Our target is a DUF659 domain-containing protein from Cephalotus follicularis, and the sequence here may be just one domain of it. The site we are looking at combines helices, strands and the loops between them. Our binder is an 88-residue minibinder with three helices.

The target reads: MEKAFNVQARENVKSEIARMFYSGGLSFNLTRNPYYVRSYISCANSMIPGFVSPGYNALRTTLLQRERASIERLLQPIKGTWSEKGISVVCDGWSDAQRRPLINFMVASKGGAIFLKVVNTQKEYKDKFYIASLITDTIAEVGPQNVVQVITDNAPVCKSAGAIVEMRYPFIFWTPCVVHTLNLALKNICAAKILRKMRLHMRNVLGLQWFLMMLYL

The starting binder reads: GREREIAAELYEDILELMDEFQDKLEEIADDNDDDDNEEFAAEAFEAFQDFQAEAFRKVRKSGLSPEVRRMIKRMFNKLYDAFISDLQ

This is the structural model for those sequences.
């Protein structure tokens, strides 16, 4: 009796959730959001009489402000470590659902990445000077003394902007990200051999180049 | 001279950081149960970025001249090329 009743109740909830997606035009990728899963588990496991789901106005105003403040408080200890660990500023371009050209800025440090901001570039001529200005503004926001490198994609305009940034900040280096263009041949069965070769290769490169520098000194 | 002594000590620090990076790559490869090359590439690149960031912080704090620091940056460009070449 109880087991059969629980099966029907679970199926009814699944139907309501599915109808929400279909009638609201929601992206199915929302099901991969951890808060999608956590919110339903919390409701299912709680006996909270009188609970009312948050409404449109609360989500746009009071809840949004509260969650922003909570996130900022959680981020303060991490930001306090930036001077010791050195940070990378990561710049990545993409388009949203309305095809607006956006540039994301993030901070990467040992152990994780933190979102900084998104810049809408729809009305901008994105030459090297404009991109460099966005990067240098971001460096100023996070503290140039904390930044050791800037990472962008490998597009020619980004490489040129990186050179401008390096001229302005001699202690900050530009590094291209090429992950999406790599044609990796790695397979599980070959990984150990490839990594052993790489360890020796990189040691030889560093050792030779450092030796040549020491001769110059 | 003083720069030579600083560079010698920095070399040992960078070797240690590079060994840590290589150990991390082995961990990433061991944890790659699904043989997902794109996931491995993303994690490997992140590990290399962390290695560079730690090394560049040490270079910045070292007191080495700007000319010597640019030489070290060029070395890291070569290390990056080696890293990418060996993954392909």
């Amino acid at each position: 009796m109880e087991k059969a009743f629980n099966v029907q109740a679970r199926e009814n909830v699944k139907s309501e959730i599915a109808r929400m997606f279909y009638s609201g035009g929601l992206s199915f990728n929302l099901t991969r959001n951890p808060y999608y899963v956590r919110s339903y588990i919390s409701c299912a496991n709680s006996m909270i009489p009188g609970f009312v789901s948050p409404g449109y106005n609360a989500l746009r105003t009071t809840l949004l402000q509260r969650e922003r403040a909570s996130i900022e408080r959680l981020l303060q200890p991490i930001k306090g470590t930036w001077s010791e660990k050195g940070i990378s500023v990561v710049c990545d371009g993409w388009s949203d659902a309305q095809r607006r050209p956006l540039i994301n800025f993030m901070v990467a440090s040992k152990g994780g990445a933190i979102f900084l901001k998104v810049v809408n570039t729809q009305k901008e001529y994105k030459d090297k000077f404009y991109i460099a200005s966005l990067i240098t503004d971001t460096i100023a926001e996070v503290g140039p003394q904390n930044v050791v490198q800037v990472i962008t994609d490998n597009a020619p305009v980004c490489k040129s902007a990186g050179a401008i940034v390096e001229m302005r900040y001699p202690f900050i280096f530009w590094t291209p990200c090429v992950v999406h263009t790599l044609n990796l041949a790695l397979k599980n069965i070959c990984a150990a051999k490839i990594l052993r070769k790489m360890r020796l290769h990189m040691r030889n490169v560093l050792g030779l180049q450092w030796f040549l520098m020491m001769l110059y000194l | 001279g003083r720069e030579r002594e600083i560079a010698a000590e920095l070399y040992e620090d960078i070797l240690e950081l590079m060994d840590e990076f290589q150990d991390k790559l082995e961990e990433i490869a061991d944890d790659n149960d699904d043989d997902d090359n794109e996931e491995f590439a993303a994690e490997a690149f992140e590990a290399f970025q962390d290695f560079q960031a730690e090394a560049f912080r040490k270079v910045r704090k070292s007191g080495l001249s700007p000319e010597v620091r640019r030489m070290i940056k060029r070395m890291f460009n070569k290390l990056y090329d080696a890293f990418i070449s060996d993954l392909q």

Every structure and verdict here comes from computation, with no affinity measured. Each round modifies the parent, the best design so far, and substitutions always refer to the binder.

We begin with F56→H, M75→K and Q88→Y, and the predicted association with the target deteriorates sharply. In the parent, F56 rests on target V148, Q149 and F173, M75 on target Q209, W210 and M213, and Q88 on target L182. The variant cannot be placed reliably. Putting polar or charged groups against greasy patches may be costly, but we cannot single out one substitution.

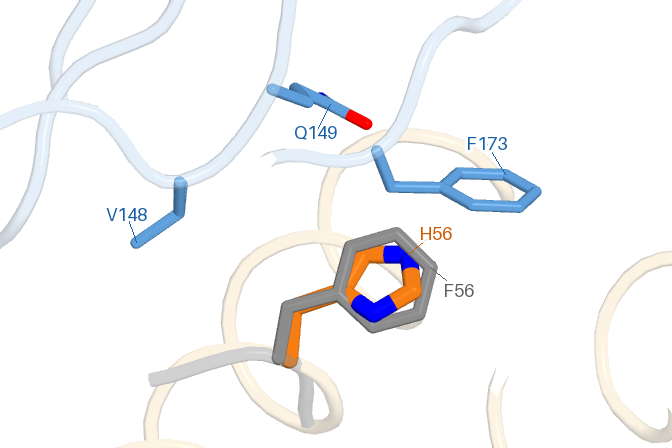
F56→H beside target V148, Q149 and F173, with the old side chain gray, the new one orange and the target's residues blue. In every panel, a dashed line is a polar contact in that particular model; the description keeps to bonds found in a majority of the models.

Under I84→V, interaction with the target is expected to be disfavoured. The isoleucine lies against target V178 and L182, whereas the valine variant yields no trustworthy pose. Valine is one carbon shorter, so perhaps this hydrophobic contact needs the extra reach.

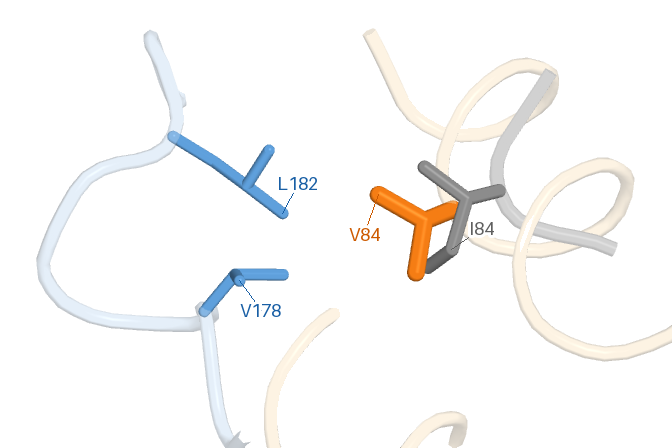
I84→V with target V178 and L182.

Next come N32→Q, D35→S and A82→D, and the prediction is worse than for the parent. Position 32 has no lasting contact in either form. D82 adds a hydrogen bond to target H201, but S35 gives up both the hydrogen bond and the packing that aspartate had with target N188. That may be a poor trade.

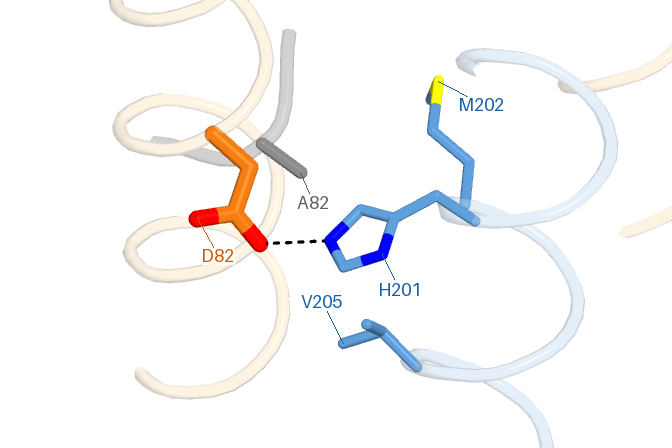
A82→D with target H201, M202 and V205.

Against the target, the form with F40→M, D50→P and A53→D is predicted to perform far worse than the parent. F40 sits on target L186, while D50 and A53 only graze the surface. No dependable pose emerges. Proline within a helix removes a backbone hydrogen bond, which makes it a suspect, though an unproven one.

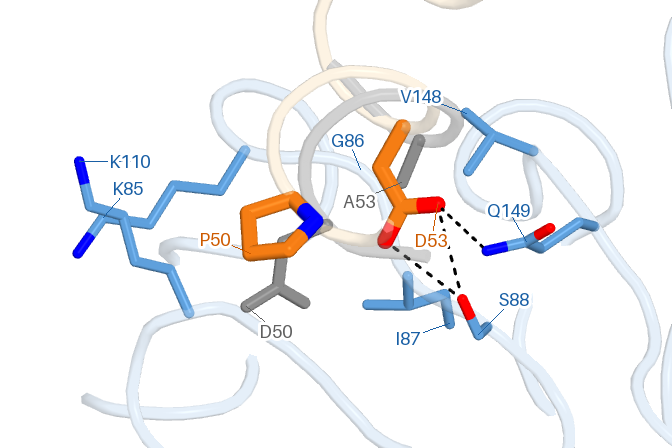
A53→D and D50→P near target K85, G86, I87, S88, K110, V148 and Q149.

So, Y11→L, I84→F and D86→W versus the parent: the variant is expected to bind much more weakly. Y11 covers target L206, G207 and W210, and D86 hydrogen-bonds to target H201. We have no credible new pose to inspect. Still, position 84 now has both a smaller and a larger replacement in losing designs, hinting at a close fit.

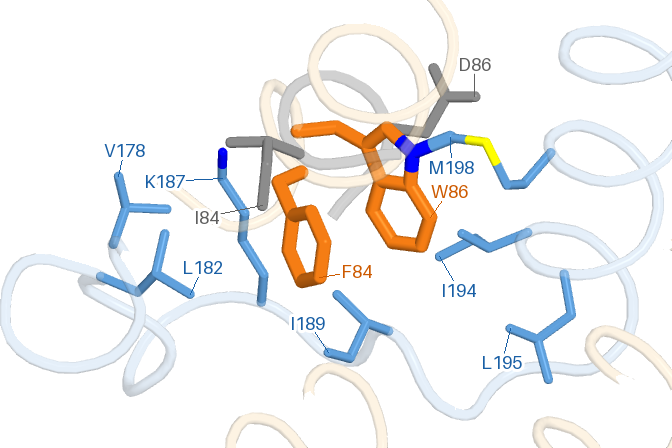
D86→W and I84→F near target V178, L182, K187, I189, I194, L195 and M198.

Per the model, L10→A, E54→K and M75→F probably impair recognition severely, and again the pose is uncertain. Alanine shortens a side chain that meets target W210, lysine reverses a charge paired with target K110, and phenylalanine puts a rigid ring where methionine could flex. Any of these could contribute.

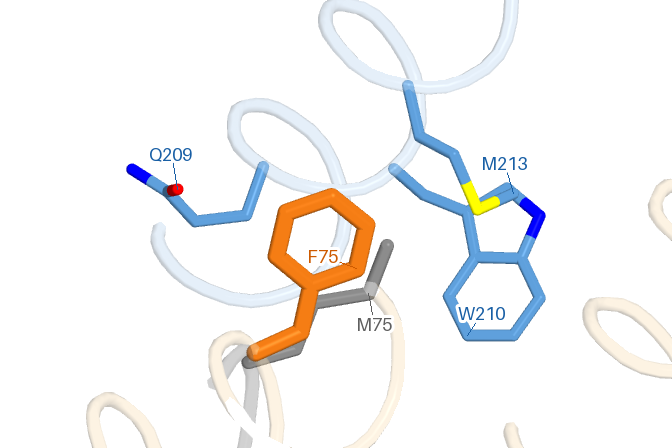
M75→F with target Q209, W210 and M213.

With A53→R, the modelled association seems to improve. Alanine only brushes target S88, V148 and Q149, but arginine extends to target G86, I87 and S109. No salt bridge appears for it, so the likely benefit is a long side chain lying across unused surface. This becomes our parent.

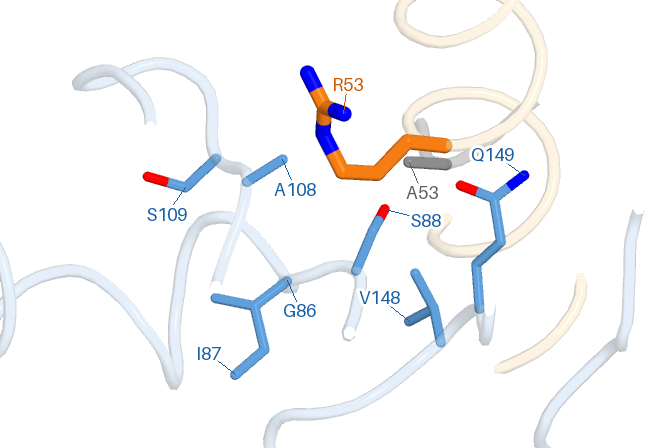
A53→R among target G86, I87, S88, A108, S109, V148 and Q149.

Under M18→L, Q22→L and R57→F, interaction is predicted to be favoured. Both leucines keep their predecessors' partners on the target, M202, R203 and L206 for position 18, and M198 and R199 for position 22. R57 touches target K85 and hydrogen-bonds to the backbone of target E84. Phenylalanine forfeits that bond but spreads across target S83 through G86 and onto V148. Meanwhile, binder E54 switches its salt bridge from target K110 to K85. The broader packing is a plausible explanation, but the credit is shared, and all three substitutions carry forward.

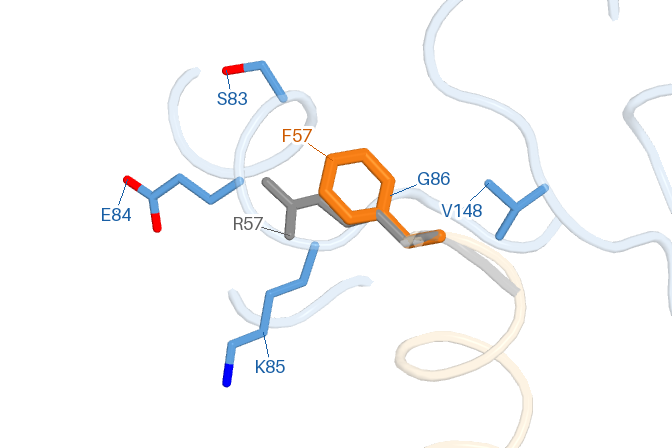
R57→F with target S83, E84, K85, G86 and V148.

Now we try F56→W alone, and the computed result is worse than the parent's. Tryptophan keeps target V148 and F173 and gains a hydrogen bond to the backbone of target F171, but loses target Q149 and T175. Binder K73 also loses its bond to the backbone of target W174. The larger ring apparently fits less well.

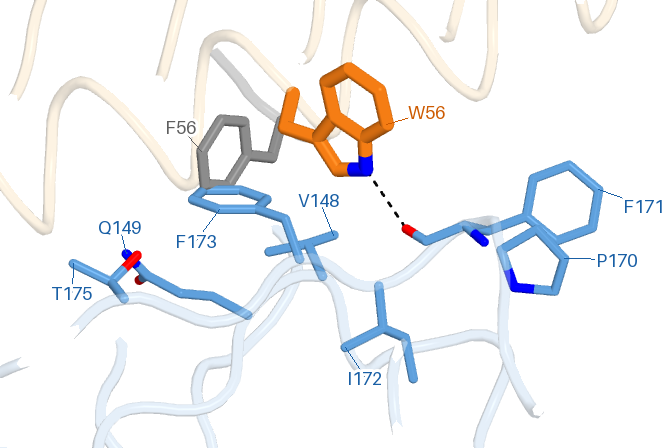
F56→W among target V148, Q149, P170, F171, I172, F173 and T175.

The form with Y11→F, K78→H and A82→S is predicted to perform worse than the parent. F11 and H78 retain the old contacts, and S82 trades packing on target H201 for a hydrogen bond. Binder L15 and L79 both slip off target L206, which may matter, though the local contacts explain little.

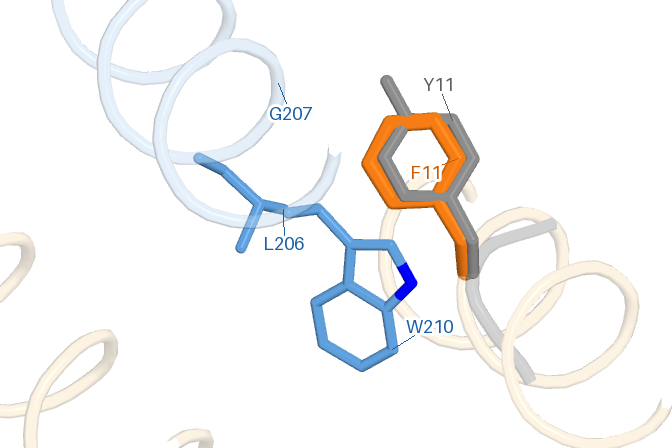
Y11→F with target L206, G207 and W210.

So, E54→D, R60→K and D86→S versus the parent: they are expected to bind about the same. D54 pairs with target K110 in place of K85. K60 keeps its hydrogen bond to the backbone of target Q145 but drops those to P144 and V147, and S86 lets go of target H201. These polar contacts seem to have some slack. We keep the parent.

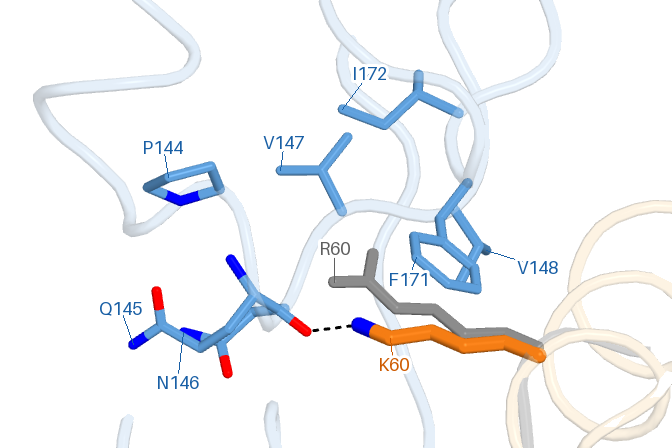
R60→K near target P144, Q145, N146, V147, V148, F171 and I172.

Per the model, A41→K, F56→A and L79→I probably damage recognition badly. K41 still touches target L184, but A56 loses target Q149 and T175, and I79 loses target M202. Removing the ring presumably leaves a hollow, although the other substitutions may share the blame.

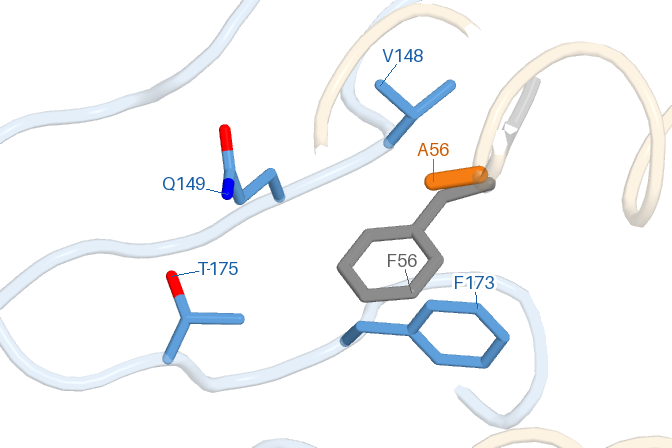
F56→A with target V148, Q149, F173 and T175.

With L87→I, the predicted association seems to hold. Isoleucine keeps target M198 and adds target L186 and I189, while binder F57, L79 and A82 lose some packing. The gains and losses may cancel, and the parent stays.

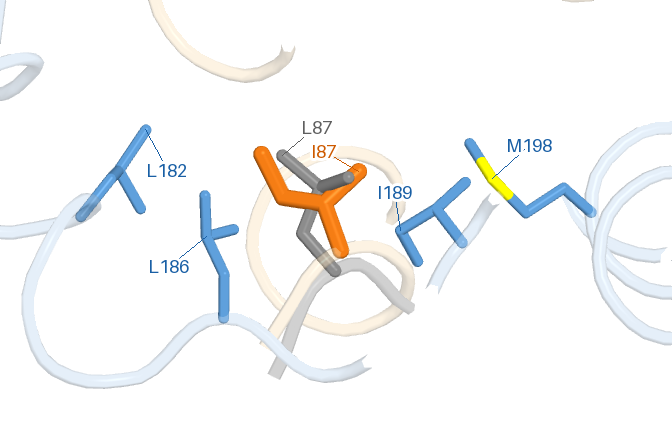
L87→I with target L182, L186, I189 and M198.

Under L15→M, Q49→L and M75→V, interaction is expected to be favoured. M15 stays on target R203 and L206, and V75 on target Q209, W210 and M213. L49 keeps target I151 and adds T175, while nearby binder Q52 regains a hydrogen bond to that threonine. Leucine plausibly suits target I151 better than a polar amide does, though its effect is not isolated. All three enter the parent.

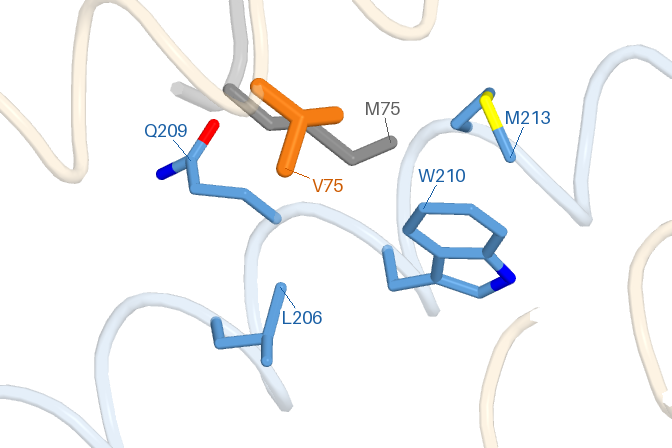
M75→V with target L206, Q209, W210 and M213.

We turn to L18→Y, F56→Y and F76→H, and the prediction falls far below the parent's. Y18 gains a hydrogen bond to the backbone of target M198 but leaves target L206, as do binder Y11 and I14. Binder D19 also loses its salt bridge to target R199. Y56 loses target Q149, and position 76 has no persistent contact before or after. A bulky ring at 18 may be displacing the first helix.

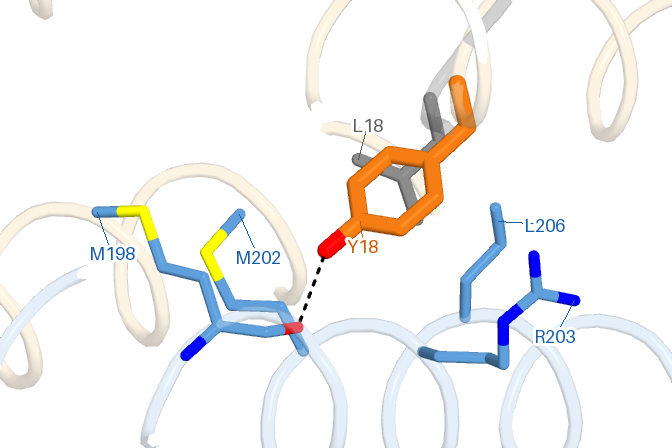
L18→Y with target M198, M202, R203 and L206.

Against the target, the F40→Y form is predicted to perform on a par with the parent. Both rings lie on target I189 and C190, and the added hydroxyl finds no target partner. We retain phenylalanine.

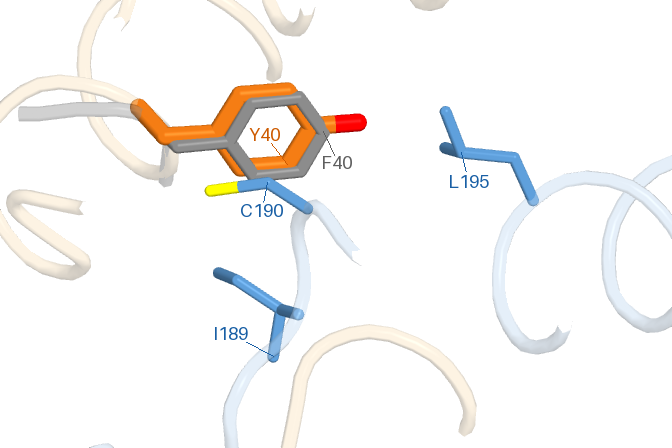
F40→Y with target I189, C190 and L195.

The best design overall therefore carries L15→M, M18→L, Q22→L, Q49→L, A53→R, R57→F and M75→V. Its modelled interface is confident, and it is predicted to be far better than the start.

Its sequence reads: GREREIAAELYEDIMELLDEFLDKLEEIADDNDDDDNEEFAAEAFEAFLDFQREAFFKVRKSGLSPEVRRMIKRVFNKLYDAFISDLQ

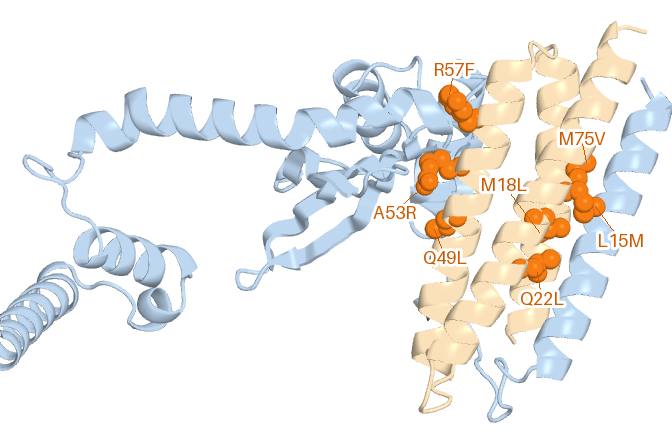
The whole final complex, with the target pale blue, the binder pale orange and the side chains that differ from the start as orange spheres.

What does this target want? The predictions favour well-fitted, largely hydrophobic packing. Along the target helix bearing M202, L206, W210 and M213, that means binder Y11 with aliphatic side chains or methionine at 10, 14, 15, 18, 75 and 79. Acidic binder residues at 19, 23 and 26 complement target R199, and isoleucine at 84 suits target V178 and L182.

Across the target's strands and neighbouring loops, the predictions favour a long arginine at binder position 53 and phenylalanine at 56, with leucine at 49 and phenylalanine at 57 supported as parts of combinations. There appears to be room for conservative changes at 40, 54, 60 and 87.

The predictions argue against enlarging binder F56 or shortening I84 and, less directly, against any other replacement tried at 56, a ring at 18, lysine or a ring at 75, and proline within a helix. In these models, a new hydrogen bond is a poor bargain when packing is lost along with it.